# A nanobody against an Hpt domain from Lachnospiraceae

Our starting design was a 126-residue nanobody, modelled with its three CDR loops against a mostly helical face of its target, an Hpt domain from Lachnospiraceae.

Target sequence: MRKFLLKFLDDKSYADLERTLSEGDYKEAFRAAHTLKGVCQNLSLISIYQVSSQLTEELRNEDTAVPGNPNISDYMSKVTAEYHKTIEAIQELE

Starting nanobody: QVQLVESGGGLVQAGDSLRLSCAASGRTSDIFNVAWFRQAPGKEREFVAAISWLGSITYYADSVRGRFTISKDNAKNTVNLRMNSLKSEDTAIYYCAAQTLGGGFNVYEPSNYAYWGQGTQVTVSS

Numbering runs sequentially along each chain, without an antibody scheme. In CDR1, Phe32 lay against the target's Glu18, and Asn33 hydrogen-bonded to its Ser22. CDR2 reached target residues Ala15, Arg19, Ser22, Glu23 and His84. CDR3 covered Ser22 too, along with Leu21 and the helix running from Ile72 through Thr80.

Every structure and every verdict on binding here came from computation rather than measurement. Each trial made replacements in the nanobody and was compared with the best design so far, the parent.

## Around the target's Glu18 and Ser22

Trial 1 was Asn106Thr, in CDR3, where the asparagine grazed the target from Leu21 through Gly24. The variant ranked lower. Threonine brushed the same stretch except for Glu23, and its branched shape may have suited the loop less well.

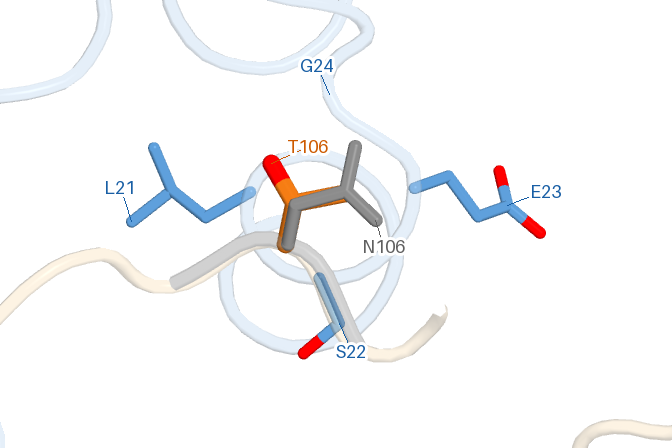
Asn106Thr beside target Leu21, Ser22, Glu23 and Gly24, with the old side chain gray, the new one orange and the target's residues blue. In every panel, a dashed line is a polar contact in that particular model; only those that persist from model to model count as bonds in the text.

Trial 2 moved to CDR2 with Ser52Glu, at a serine just within reach of the target's Glu18. The modelled interface deteriorated sharply, and no reliable pose emerged. A longer, negatively charged side chain probably crowded and repelled that glutamate.

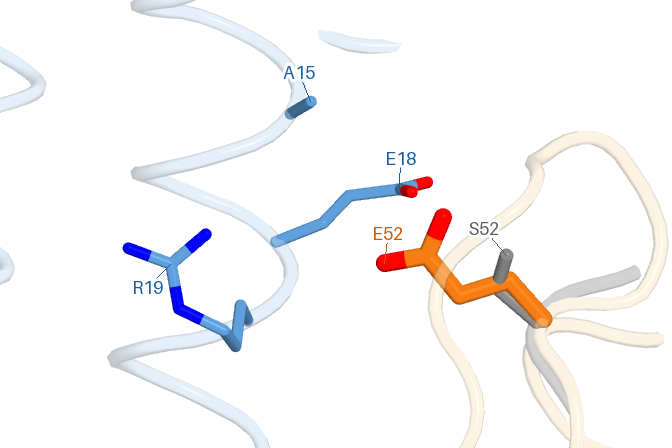
Ser52Glu, laid onto the parent's pose, with target Ala15, Glu18 and Arg19.

In trial 3, Val107Thr changed a CDR3 residue that rested on the target's Ser22 and shared a backbone-to-backbone hydrogen bond with it. This was a far poorer predicted binder, with no dependable placement. Threonine has nearly valine's shape, so the likely problem was a hydroxyl where a methyl group had been.

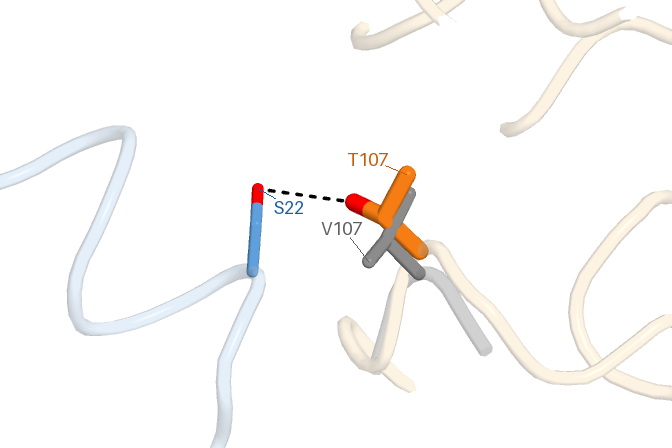
Val107Thr next to target Ser22.

Trial 4 combined Leu54Gly, at a CDR2 leucine lying on the target's His84, with Asn106Thr at the light contact near Ser22. The pair ranked far lower, and its pose was uncertain. Asn106Thr had cost less alone, which suggests that stripping away the leucine added to the damage.

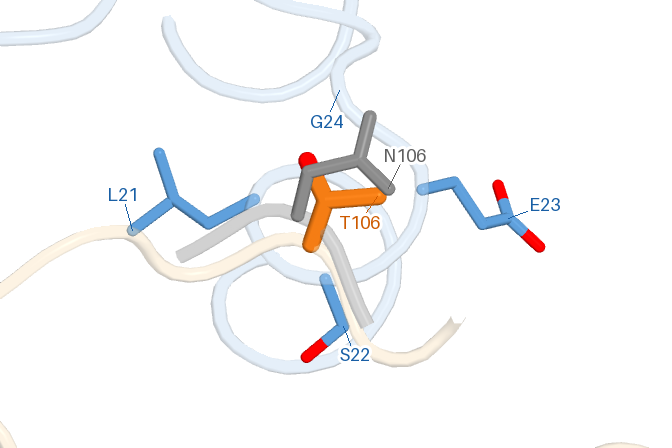
Asn106Thr, from trial 4, with target Leu21, Ser22, Glu23 and Gly24.

Trial 5, Tyr108Phe, removed the hydroxyl from a CDR3 tyrosine that only skimmed the target's Glu23. The modelled interface deteriorated. Phenylalanine made no consistent contact, so the hydroxyl may have offered a useful polar edge beside that acid.

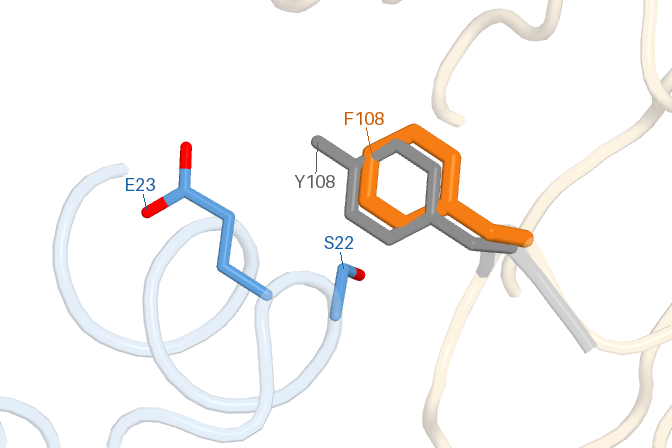
Tyr108Phe near target Ser22 and Glu23.

Trial 6 paired Asn106Asp with Val107Ala, changing both the residue grazing the target from Leu21 through Gly24 and the one seated on Ser22. Predicted binding fell steeply, without a credible pose. Aspartate may have repelled Glu23, or alanine may have offered too little surface; the trial could not separate them.

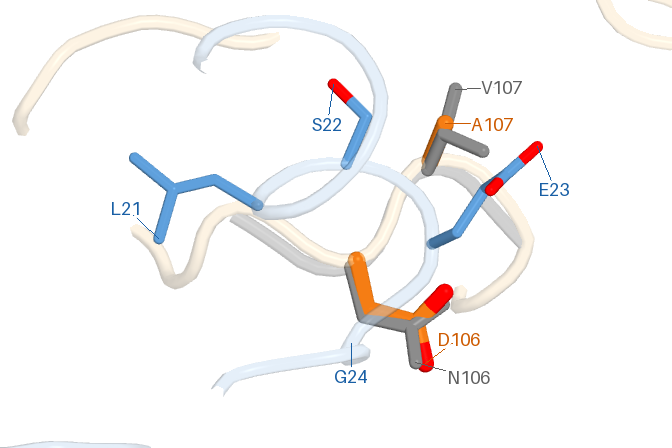
Asn106Asp and Val107Ala, laid onto the parent's pose, with target Leu21, Ser22, Glu23 and Gly24.

## Across the three loops

Trial 7 added a hydroxyl in CDR1 through Phe32Tyr, on the ring that lay against the target's Glu18. It ranked lower. Yet tyrosine kept that contact, hydrogen-bonded to the Glu18 backbone and reached Met76, while the nanobody's Ile57 also met Glu18. These contacts did not explain the decline.

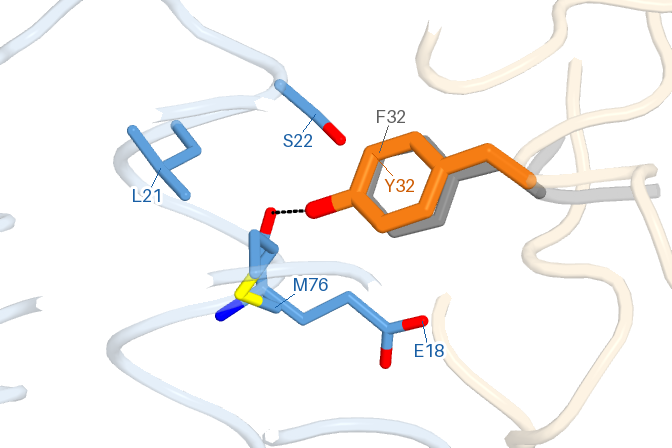
Phe32Tyr among target Glu18, Leu21, Ser22 and Met76.

Trial 8 brought together Leu54Tyr, at the contact with target His84, and Gly102Asn, at a CDR3 glycine with no regular partner. The result was a better predicted binder and became the parent. Tyr54 stayed on His84, while Asn102 just reached the target's Ser73. Either the broad ring or the new polar group could have helped.

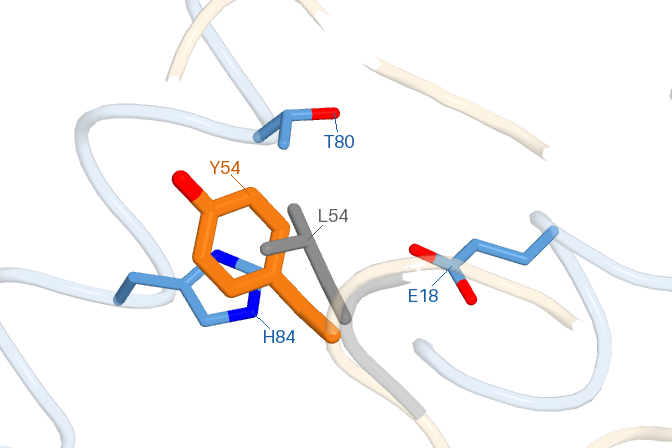
Leu54Tyr with target Glu18, Thr80 and His84.

In trial 9, Asn33Ser shortened the CDR1 side chain bonded to target Ser22, and Gly103Gln enlarged the CDR3 residue whose backbone bonded to target Ser73. The variant ranked far lower and could not be placed reliably. Serine may have fallen short of its partner, or glutamine may have distorted the loop.

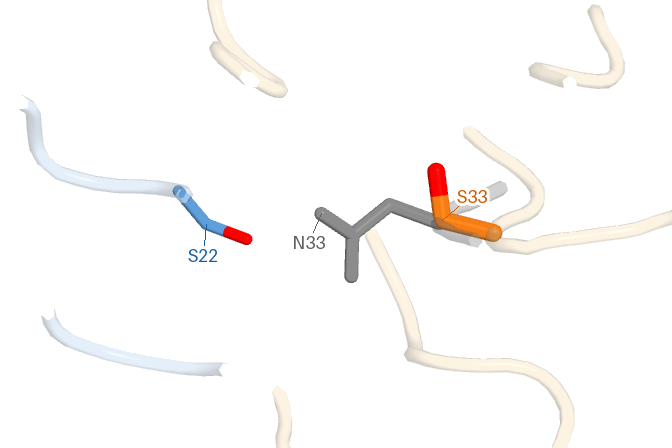
Asn33Ser beside target Ser22.

Trial 10 replaced two CDR2 rings: Tyr54Ser, over the target's His84, and Tyr59Lys, over its Ser22 and Glu23. The modelled interface deteriorated badly, leaving the pose in doubt. Losing aromatic surface was a plausible cause, as was putting lysine near the target's Arg19, though neither replacement was tested alone.

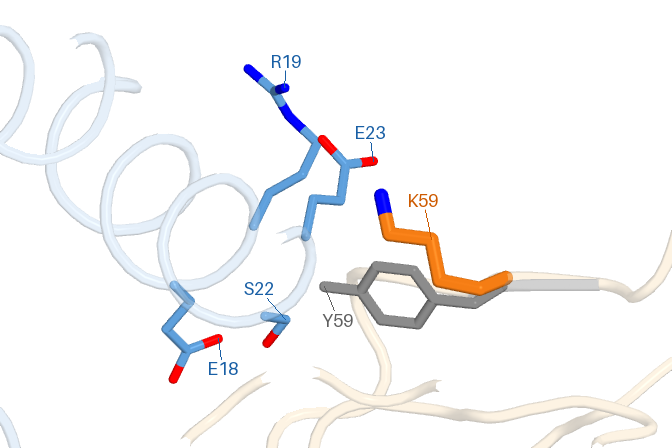
Tyr59Lys, laid onto the parent's pose, with target Glu18, Arg19, Ser22 and Glu23.

Trial 11 applied Val107Thr to the current parent, whose valine still sat on target Ser22 with the same backbone bond. Again we had a much poorer predicted binder with no trustworthy pose. The repeat strengthened the inference that this site favors a nonpolar side chain.

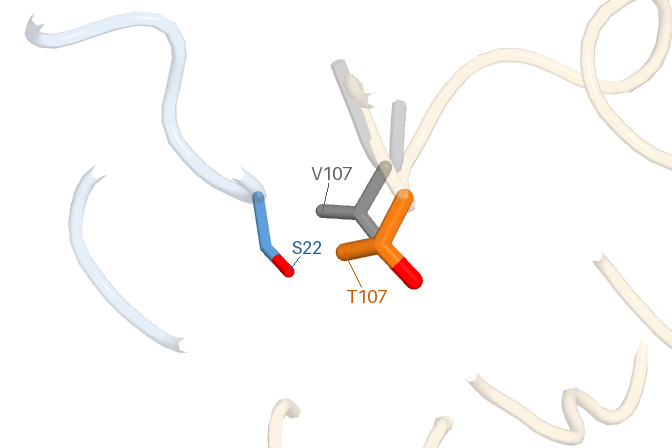
Val107Thr, from trial 11, with target Ser22.

## The CDR3 turn and the ring near Met76

Trial 12, Gly104Pro, replaced a CDR3 glycine that had no consistent hold on the target. The modelled interface improved, and the proline was carried forward. It only brushed target Gly68, but the backbone hydrogen bond to target Ser73 passed from Gly103 to Asn102, and the nanobody's Phe105 left target Ile72. Proline restricts the backbone, so it probably steadied a slightly different loop shape.

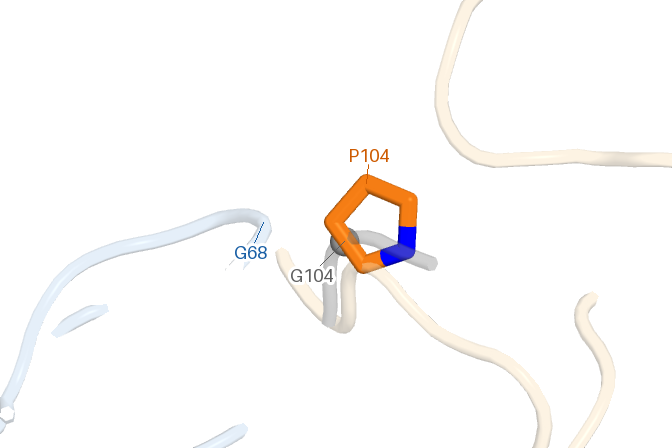
Gly104Pro near target Gly68.

Trial 13 revisited Phe32Tyr, with the phenylalanine now lying on both Glu18 and Met76 of the target. This time the variant ranked far lower. Tyrosine kept both contacts and again bonded to the Glu18 backbone. Perhaps, in both trials, that bond failed to repay the cost of taking a hydroxyl out of water.

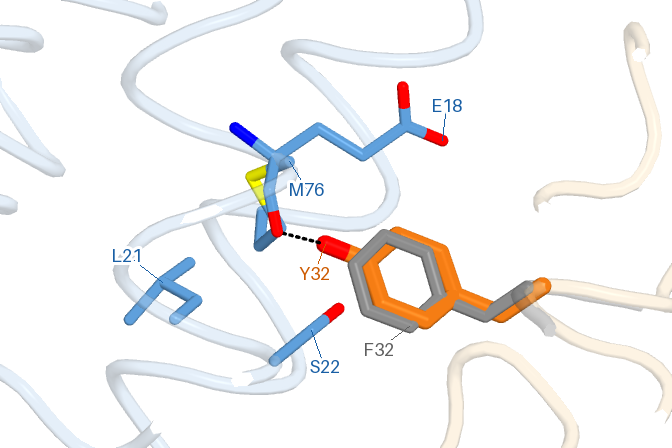
Phe32Tyr, from trial 13, with target Glu18, Leu21, Ser22 and Met76.

## CDR2 and the edges of the site

Trial 14 introduced Gly55Lys at a CDR2 glycine without a steady target contact. This gave a better predicted binder, which took over as parent. Lysine stretched along the target's Tyr14, Ala15 and Glu18 and hydrogen-bonded to Tyr83, while the nanobody's Ser52 gained a hydrogen bond to Glu18. The long chain likely filled unused space, with its positive charge welcome near the glutamate.

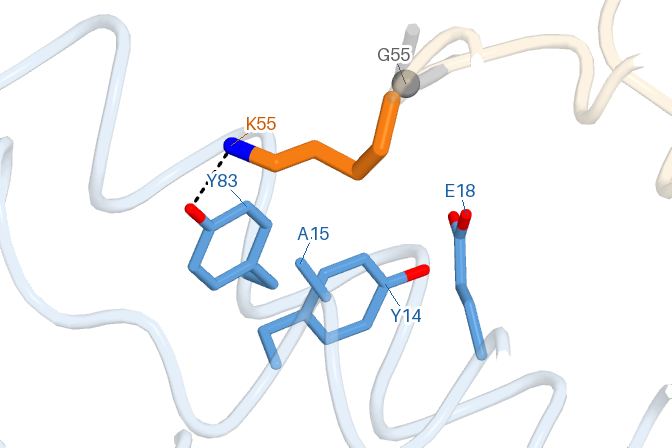
Gly55Lys with target Tyr14, Ala15, Glu18 and Tyr83.

In trial 15, Tyr54Leu restored the original residue where tyrosine had been resting on the target's Thr80 and His84. The design ranked higher and became the parent. Leucine nestled against Tyr14, Tyr83 and His84, and the neighboring Lys55 now leaned on Tyr83, although the nanobody's Ile57 lost target Ala15. Leucine seemingly fitted this aromatic patch better once Lys55 was present. That hinted at Asn102 as the useful half of trial 8, but the surroundings had changed since.

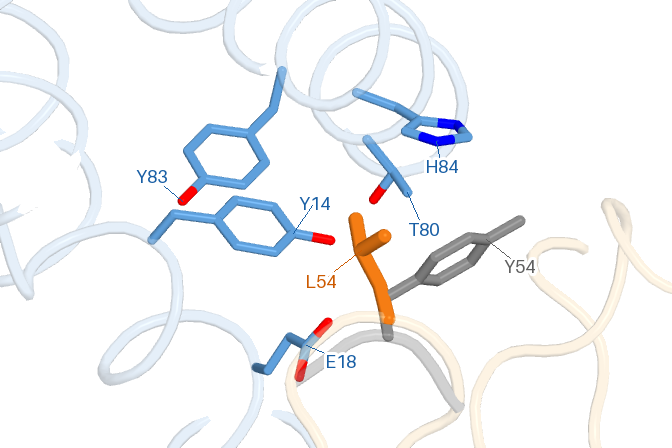
Tyr54Leu with target Tyr14, Glu18, Thr80, Tyr83 and His84.

Trial 16, Ile57Tyr, put a ring where a CDR2 isoleucine lay against the target's Arg19. The modelled interface deteriorated markedly. Tyrosine still met Arg19, but Leu54 lost target His84 and Lys55 no longer lay against target Tyr83. The extra bulk probably pushed the loop out of position.

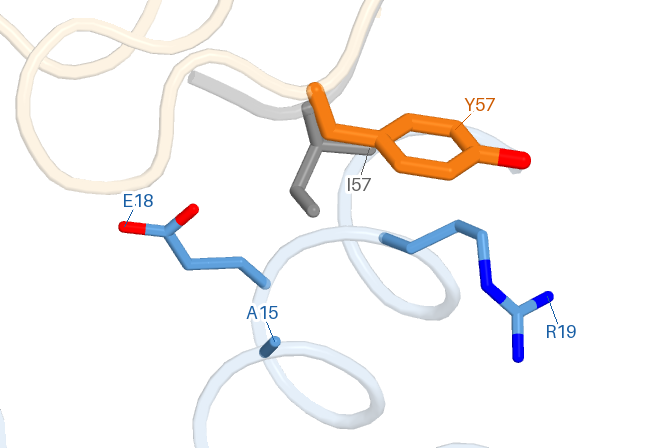
Ile57Tyr with target Ala15, Glu18 and Arg19.

Trial 17 returned to CDR3 with Pro104Gly, at a proline that by now rested on the target's Pro67. The variant was a poorer predicted binder. Glycine made no lasting contact, Asn102 lost its backbone bond to target Ser73, and Phe32 slipped off target Met76. This supported the idea that proline held the loop in a useful shape.

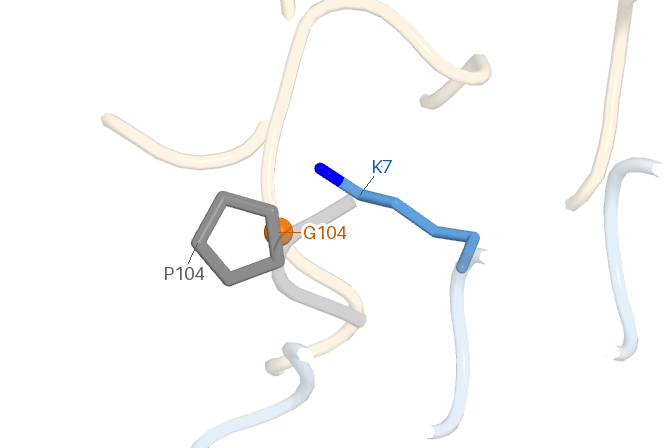
Pro104Gly, with the parent laid onto the new pose and target Lys7 drawn.

## The whole interface

The best design came from trial 15, carrying Gly55Lys, Gly102Asn and Gly104Pro. It ranked far higher than the start, and its interface was predicted with confidence.

Final nanobody: QVQLVESGGGLVQAGDSLRLSCAASGRTSDIFNVAWFRQAPGKEREFVAAISWLKSITYYADSVRGRFTISKDNAKNTVNLRMNSLKSEDTAIYYCAAQTLNGPFNVYEPSNYAYWGQGTQVTVSS

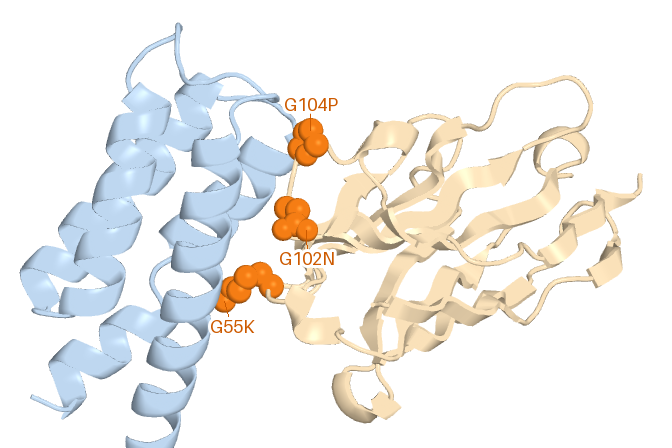
The final complex, with the target pale blue, the nanobody pale orange and the side chains that differ from the start as orange spheres.

So what did this target want? Around its Ser22, the predictions favored nonpolar Val107 with its backbone bond, alongside hydrogen bonds from Asn33 and Tyr59, neither of which was varied alone. Around its Glu18, they favored a plain ring at nanobody position 32, a small polar Ser52 and a long, positive Lys55 reaching target Tyr83. Hydrophobic Leu54 suited the patch of Tyr14, Tyr83 and His84, and compact Ile57 suited Arg19.

In CDR3, the preferred model had a rigid Pro104 on target Pro67 and the Asn102 backbone bonded to target Ser73. Leu101 covered the target's Ser77 and Thr80, and Phe105 its Leu21, Ser73 and Met76, though neither nanobody residue was ever replaced. Even the lightly engaged Asn106 and Tyr108 were best kept.

The predictions argued against an acid facing Glu18, an added hydroxyl at nanobody positions 32 or 107, a bulky ring at 57, a flexible glycine at 104 and, less certainly, a very small residue at 54.